Student: A lone tryptophan stands out in this site on exodeoxyribonuclease III from Seriola lalandi dorsalis. What does a 66-residue minibinder need to fit there?

Target: MERIDSSGSLPCGQMERDKNGRWIKIRFTVDKKQWTIMNVYAPNDEVERTQFIRTITHRGKDCDIIMGDFNLKQSTMDVNENCKWRQDMSRTVLQNLLSVNNLCDLWRHQHPKGRDYTRVQSHLGLIKRSRIDLVLVKKMMVGMFNTVRFNLNFLSDHAFIWVGVESKGEERGGVYGILMQTY

Starting binder: MLRVIPARWGDVRVTIEADPGVDVEFDPEAASLDIDKLSSVERFRVLIVVEDEDGNPSLFLFRYER

Backbone model:
């Protein structure tokens, strides 16, 4: 049990987060520009994931970036040949989240026909690959970002995601988000 | 990372690792982080690890290059 001494200080703001640990918003200022980024850990279960995406649909209004593990496979281009393709009702609610918040899947926007993956699993001697970690950005901001990169790490079954911010050709900045769910 | 700065933000544990010459200040009024650098620093990295009550981490890596 954690206890906090009463000091007479009033918290004026708190980091916004999900009580179940499935999303968190962080705000930061770099070079006098403030950014709001939501990190997401969607449930693996289809029904829970569908409800989770509905819940966060209306919390993304102020986010410049929503990124993390969405645990859903959006299209057959996002899985390799060893993955069984199934219907997933969370796809529809993800599209609604994108529409309501004017967001797009940045990597897919940059690579309309590309195949690359953020998750690697071994199952029954087969290597399954899927892209389930996403970087969602405001559509009006897509030109501000450099190419999204995935860096696989031998110590994790999820890739590091690199997203660079570009302004007027010569200034550089980067934001990484890695969503790791430990169980 | 060269320097580890443990912090708390309400019930959330925050660990910050930053290159030399980078200051990270908490703004409790805005519930935000202010990342600043000395004028001579052209490249820096700040890793922010945010852990929920169950110990699940969220990682934010900021890399600046001029």
């Amino acid at each position: 049990m954690e206890r906090i001494d009463s000091s007479g200080s009033l918290p004026c703001g708190q980091m916004e987060r999900d009580k179940n640990g499935r999303w968190i918003k962080i705000r930061f200022t770099v070079d006098k520009k403030q950014w709001t980024i939501m990190n997401v850990y969607a449930p693996n279960d289809e029904v829970e994931r569908t409800q989770f995406i509905r819940t966060i649909t209306h919390r993304g209004k102020d986010c410049d970036i929503i990124m993390g593990d969405f645990n859903l496979k959006q299209s057959t281009m996002d899985v390799n040949e060893n993955c069984k393709w199934r219907q997933d009702m969370s796809r529809t609610v993800l599209q609604n989240l994108l529409s309501v918040n004017n967001l797009c899947d940045l990597w897919r926007h940059q690579h309309p026909k590309g195949r690359d993956y953020t998750r690697v699993q071994s199952h029954l001697g087969l290597i399954k690959r899927s892209r389930i970690d996403l970087v969602l950005v405001k559509k009006m901001m897509v030109g501000m970002f450099n190419t999204v990169r995935f860096n696989l790490n031998f110590l994790s079954d999820h890739a590091f995601i690199w997203v660079g911010v570009e302004s007027k050709g010569e200034e550089r900045g980067g934001v990484y988000g890695i969503l790791m769910q430990t169980y | 990372m060269l320097r580890v700065i443990p912090a708390r933000w309400g019930d959330v544990r925050v660990t910050i690792e930053a290159d030399p010459g980078v200051d990270v200040e908490f703004d409790p009024e805005a519930a935000s982080l202010d990342i600043d650098k000395l004028s001579s620093v052209e490249r820096f990295r700040v890793l922010i690890v945010v852990e929920d009550e169950d110990g699940n981490p969220s990682l934010f890596l900021f890399r600046y290059e001029r």

Tutor: Every structure and effect on binding here is a computational judgment, not a measurement. We compare each mutant with the baseline, the best binder so far.

Student: Binder L33 and I35 pair their backbones with target R27 and T29, and rest against target F28 and V30. Does L33H+I35N improve, impair or maintain binding?

Tutor: It likely impairs it, and no reliable pose emerges. Polar side chains probably suit that hydrophobic patch poorly, though either change could be responsible.

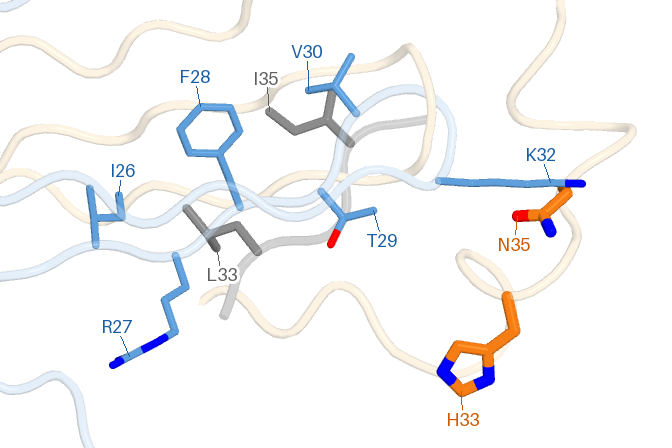
L33H+I35N overlaid on the baseline pose near target R27, F28, T29 and V30, with old side chains gray, new ones orange and target residues blue. These views use one predicted model apiece and draw its polar contacts as dashes; the text counts only contacts that most of the models share.

Student: Binder F62 lies against target F28, binder R63 meets the target's tryptophan, W162, and binder Y64 grazes target R172. Is F62V+R63V+Y64H likely to harm binding?

Tutor: Yes, harm is predicted, and the binder's placement becomes uncertain. The short valines may fail to reach those aromatic rings, but the three effects can't be separated.

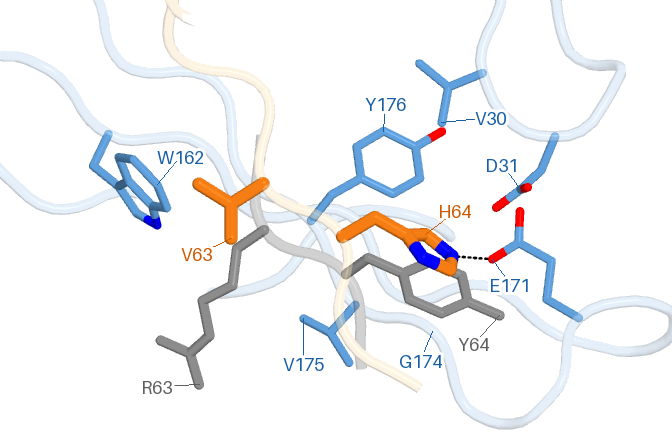
R63V and Y64H near target W162, V175 and Y176.

Student: Binder E29 touches target C12, and binder I35 sits on target V30. Does E29I+I35V bind more tightly than the baseline?

Tutor: No, less tightly by prediction, with no dependable pose. Shortening I35 could cost packing, or a greasy side chain could suit the binder's loop badly.

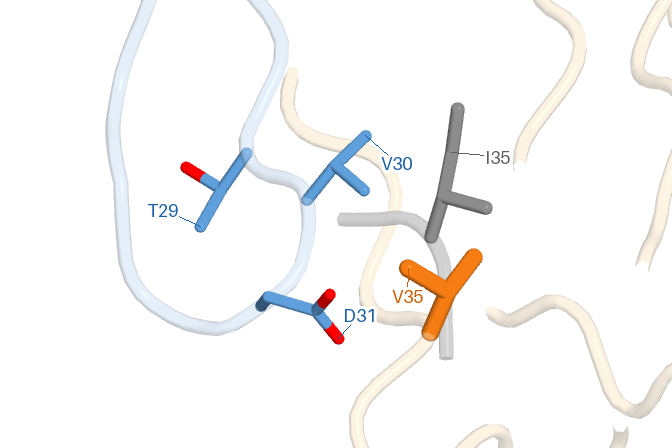
I35V overlaid on the baseline pose beside target T29, V30 and D31.

Student: Binder R63 leans on target W162. If R63E were made, would it lose grip?

Tutor: No, its predicted grip stays about the same. The pose shifts, and E63 meets target W162 and Y176. A positive charge seems unnecessary here, but the baseline stays.

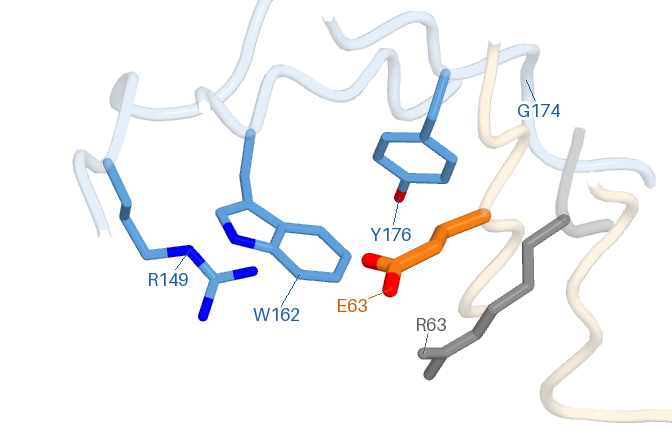
R63E near target R149, W162 and Y176.

Student: I only have budget for mutants that improve binding. Binder E65 has no steady target contact. Does E65D qualify?

Tutor: It doesn't; predicted binding goes down and the pose is uncertain. Aspartate keeps the charge on a shorter side chain, and the contacts don't explain the loss.

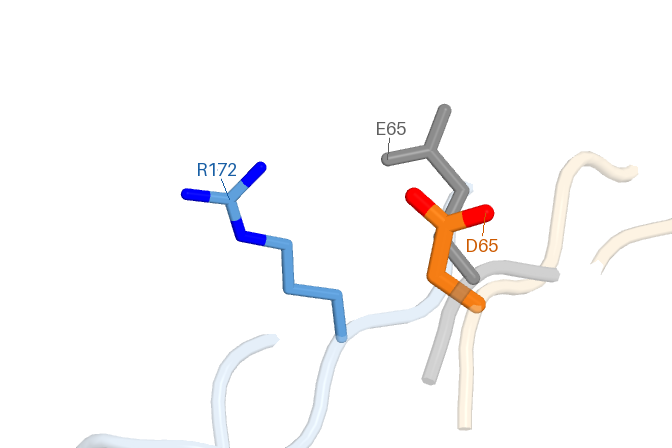
E65D overlaid on the baseline pose near target R172.

Student: Binder N56 also lacks a steady partner. Is binding preserved, improved or reduced following N56K?

Tutor: Reduced, in the prediction, with no trustworthy pose. Lysine adds length and positive charge, but no contact accounts for the result.

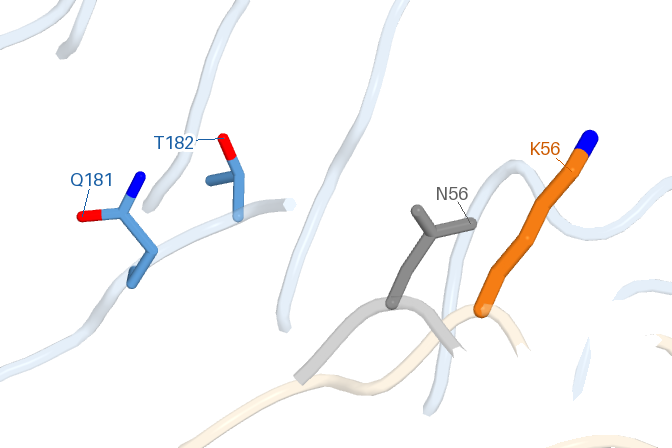
N56K near target Q181 and T182.

Student: Binder D11 forms a salt bridge with target R17. What is your estimate for D11L?

Tutor: It is expected to impair binding, and the binder can't be placed confidently. Leucine cannot pair with arginine's charge, which is the likely cost.

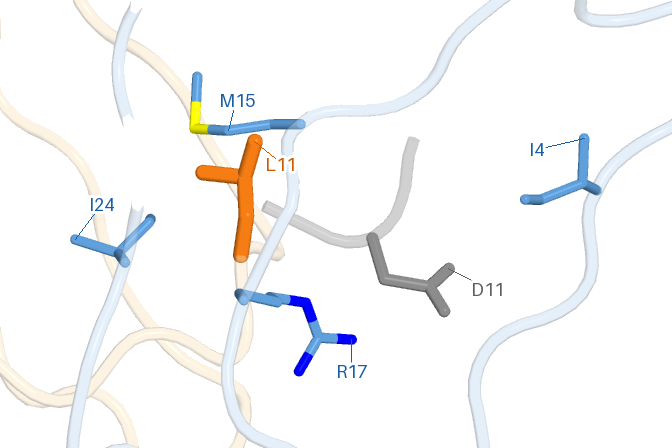
D11L overlaid on the baseline pose near target M15, R17 and I24.

Student: Binder W9 rests against target M15. Is W9L likely to be harmful?

Tutor: Yes, likely harmful, with no clear pose predicted. Leucine is hydrophobic too, so tryptophan's broad ring or its hydrogen-bonding nitrogen probably matters.

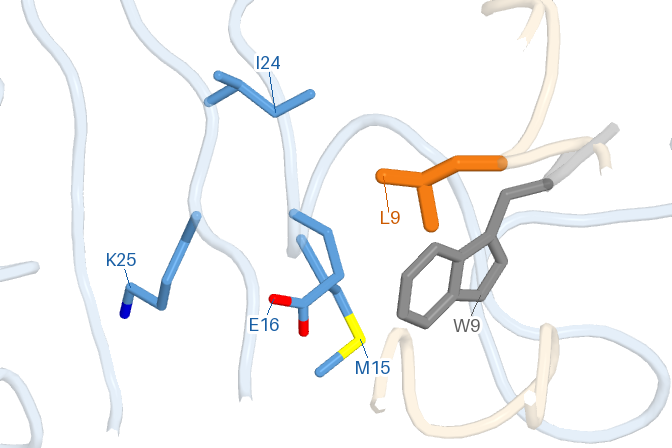
W9L near target M15, E16 and I24.

Student: Binder W9, V12 and E29 touch target M15, R17 and C12, respectively. Does W9M+V12Y+E29W bind more tightly than the baseline?

Tutor: No, it is modelled as binding less tightly, without a settled pose. Losing the ring at position 9 fits the W9L result, though the two bulky additions may contribute.

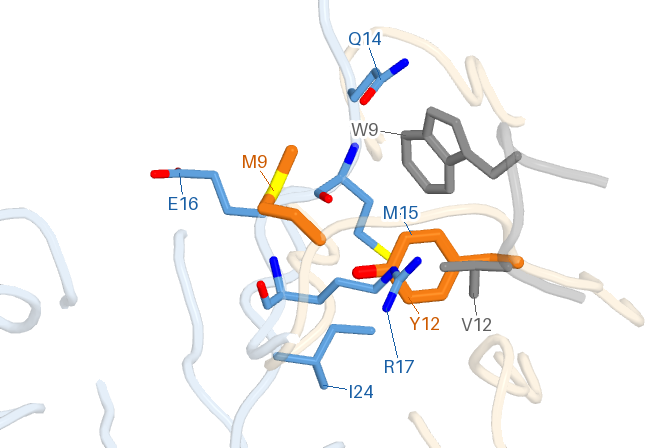
W9M and V12Y overlaid on the baseline pose near target M15, R17 and I24.

Student: Binder S32 touches target R27, and binder D34 brushes target T29. Between them, binder L33 pairs with both backbones and lies on target F28. Would S32R+L33V+D34T lose grip?

Tutor: No, its predicted grip tightens, making it the new baseline. V33 keeps the old contacts, T34 packs against target T29, and R32 hydrogen-bonds to target Q34 despite the like charge of target R27. The pose shifts: binder A30 gains a backbone bond to target R27, binder W9 trades target M15 for E16 and I24, and binder A31 leaves target G13 and Q14. Valine and threonine favor strands and may steady the pairing, but no single change can take the credit.

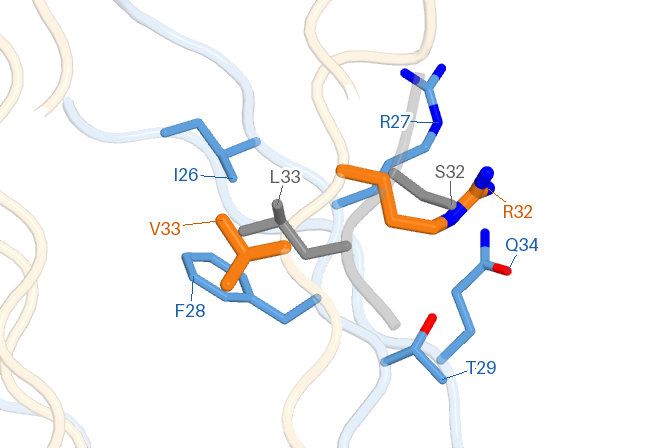
S32R and L33V beside target R27, F28, T29 and Q34.

Student: In this baseline, binder V12 meets target R17, and binder P57 meets target Y183. Does V12A+P57Q earn a place in my budget?

Tutor: It qualifies; computed binding goes up, and both changes carry forward. A12 only grazes target R17, Q57 pairs its backbone with target M180, and binder K37 gains a backbone bond to target D31. Proline lacks a backbone NH, so replacing it plausibly helps strand pairing, although the smaller alanine may also contribute.

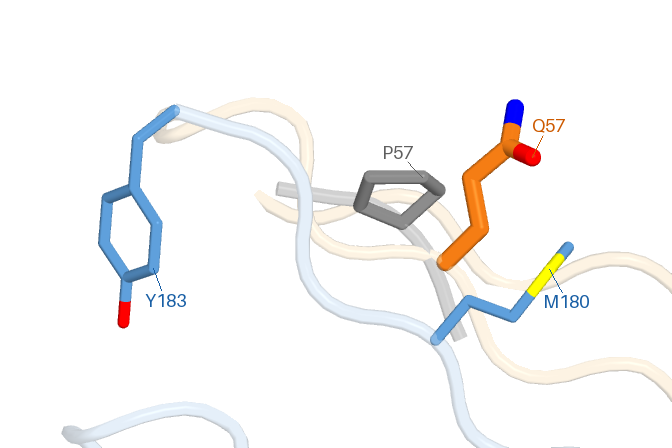
P57Q near target M180 and Y183.

Student: Binder F44 just brushes target V30. Is binding preserved, improved or reduced following F44Y?

Tutor: Improved, by prediction, so Y44 joins the baseline. It lightly touches target V30, D31 and Y176, while binder F62 gains packing against target V30. The hydroxyl may suit this partly polar edge, but such faint contacts explain little.

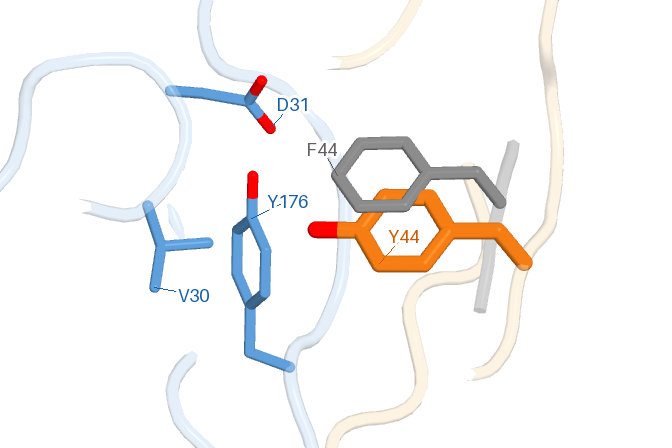
F44Y near target V30, D31 and Y176.

Student: Binder W9 now nestles among target G13, E16, R17, I24 and I26, hydrogen-bonding to G13 and R17. Binder G10 grazes target R17, and binder R32 touches target R27 and bonds to target T29. Does W9V+G10D+R32S improve, impair or maintain binding?

Tutor: It is predicted to impair it severely. V9 contacts only target Q14 and M15, D10 meets target Q14, and S32 still touches target R27. Binder A30 and A31 lose their backbone bonds to that arginine. Losing the tryptophan is a plausible cause, given W9L, but it isn't isolated here.

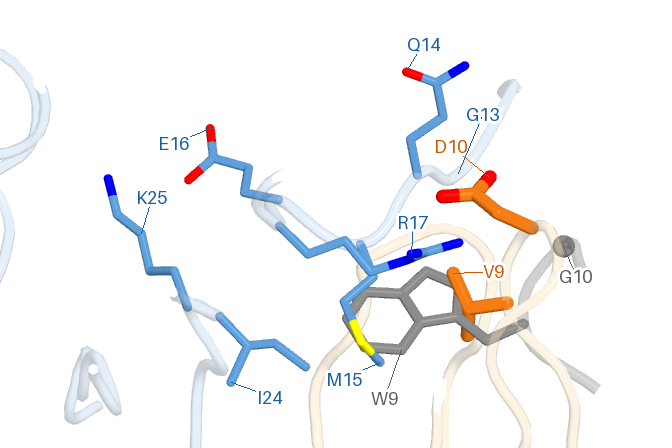
W9V and G10D near target G13, Q14, M15 and R17.

Student: Binder G10 and A12 both skim target R17. Is G10A+A12S likely to be harmful?

Tutor: Yes, the predicted harm is large. S12 gains a hydrogen bond to target R17, but binder W9 loses its backbone bond to the same residue. Perhaps serine diverts the arginine, or the loop needs glycine's flexibility. A new hydrogen bond need not be a net gain.

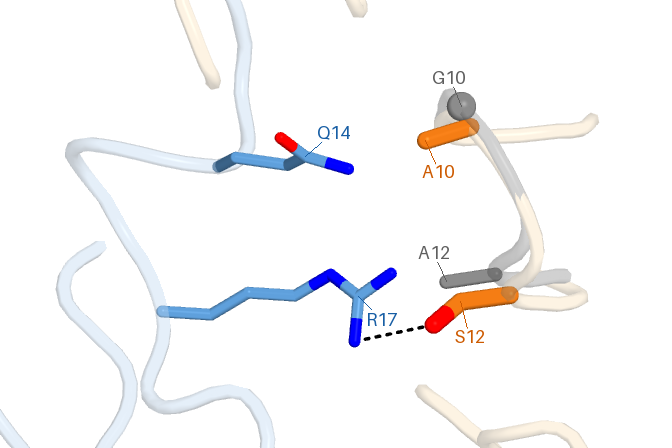
G10A+A12S near target Q14 and R17.

Student: Binder I35 pairs its backbone with target T29 and D31 and covers target V30. Does I35N alone bind more tightly than the baseline?

Tutor: No, far less tightly by prediction. N35 has no steady contact, the pose shifts, and binder W9 leaves target E16 and R17. Asparagine could in principle make the same backbone bonds, so isoleucine's hydrophobic bulk and strand preference probably hold the pairing in place.

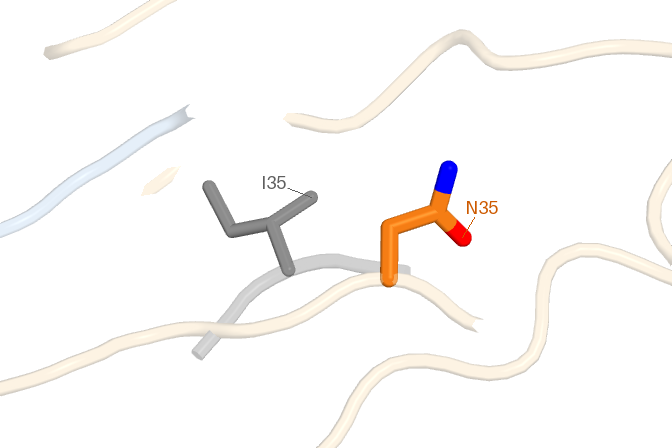
I35N, with the old binder overlaid on the new pose and no target residue near enough to draw.

Student: Binder N56 lightly touches target N20, G21 and Y183, while binder S58 skims target I24, N39, Q181 and T182. Would N56R+S58N lose grip?

Tutor: No, its modelled grip is about the same, so the baseline stays. R56 bonds to the backbone of target G21 and lies against target Y41, while N58 packs against target I24. Repulsion from nearby target R22 may offset those gains.

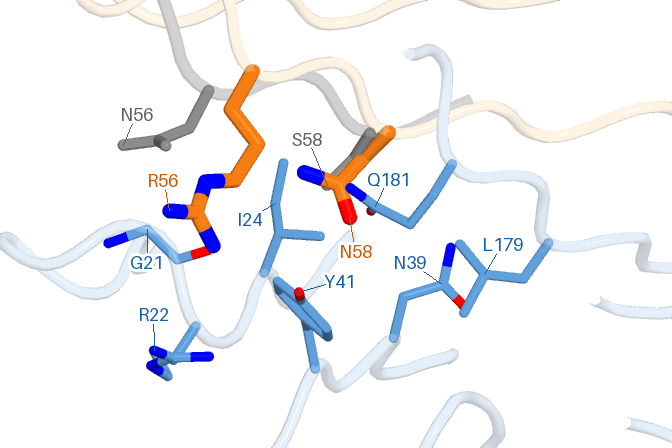
N56R+S58N near target G21, R22, I24 and Y41.

Student: Binder N56 has those same light contacts, and binder R63 lies on target W162 while pairing with the backbone of target G177. Does N56R+R63E qualify for my budget?

Tutor: It doesn't; predicted binding is essentially flat. R56 meets target T182 but again sits near target R22, and E63 only grazes target W162, V175 and Y176. Binder Y44 gains a hydrogen bond to target D31, while binder F60 and L61 lose packing against target I24 and W162, respectively. Gains and losses seem to cancel.

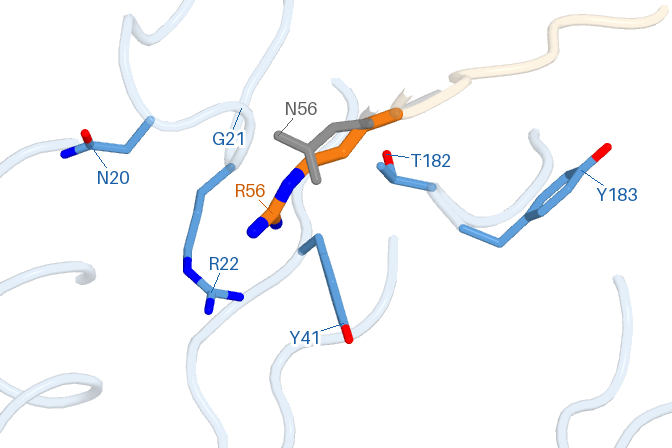
N56R near target R22, T182 and Y183.

Student: Which design comes out best overall?

Tutor: The one carrying V12A+S32R+L33V+D34T+F44Y+P57Q. Its predicted binding is far better than the starting binder's, and its interface is modelled with confidence.

Final binder: MLRVIPARWGDARVTIEADPGVDVEFDPEAARVTIDKLSSVERYRVLIVVEDEDGNQSLFLFRYER

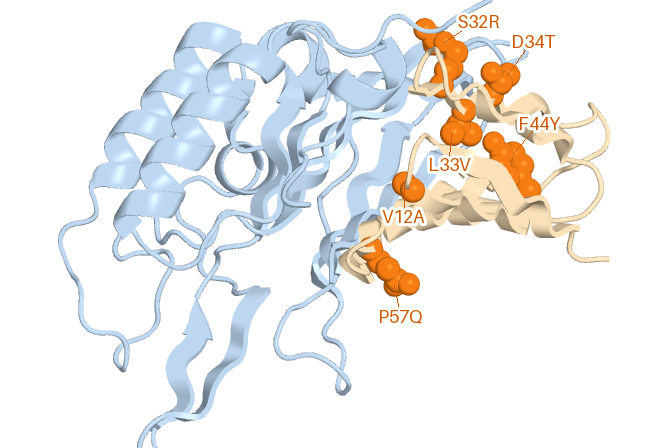
The whole final complex, with the target pale blue, the binder pale orange and side chains that differ from the start as orange spheres.

Student: So what does this target want from a binder?

Tutor: The predictions favor backbone pairing along two strands. Binder residues 31 to 35 run along target R27 to D31, with hydrophobic V33 and I35 over target F28 and V30, and strand-friendly T34 between them. Binder residues 57 to 65 pair with target V175 to Y183, with Q57, formerly proline, now bonded to Y183. Along that binder strand, aromatic F60 and F62 cover the hydrophobic patch around target F28, while binder L61 and R63 lie on target W162. Position 63 tolerates either charge.

They also favor tryptophan at binder position 9, tucked between the target's G13 to R17 stretch and its I24 and I26, with small G10 and A12 nearby in the binder, and tyrosine at 44. They disfavor shrinking W9, putting asparagine at 35 and combining G10A with A12S. In the starting binder, they also disfavor removing D11's charge, as well as E65D and N56K. Extra contacts from arginine at 56 bring no predicted gain in either combination.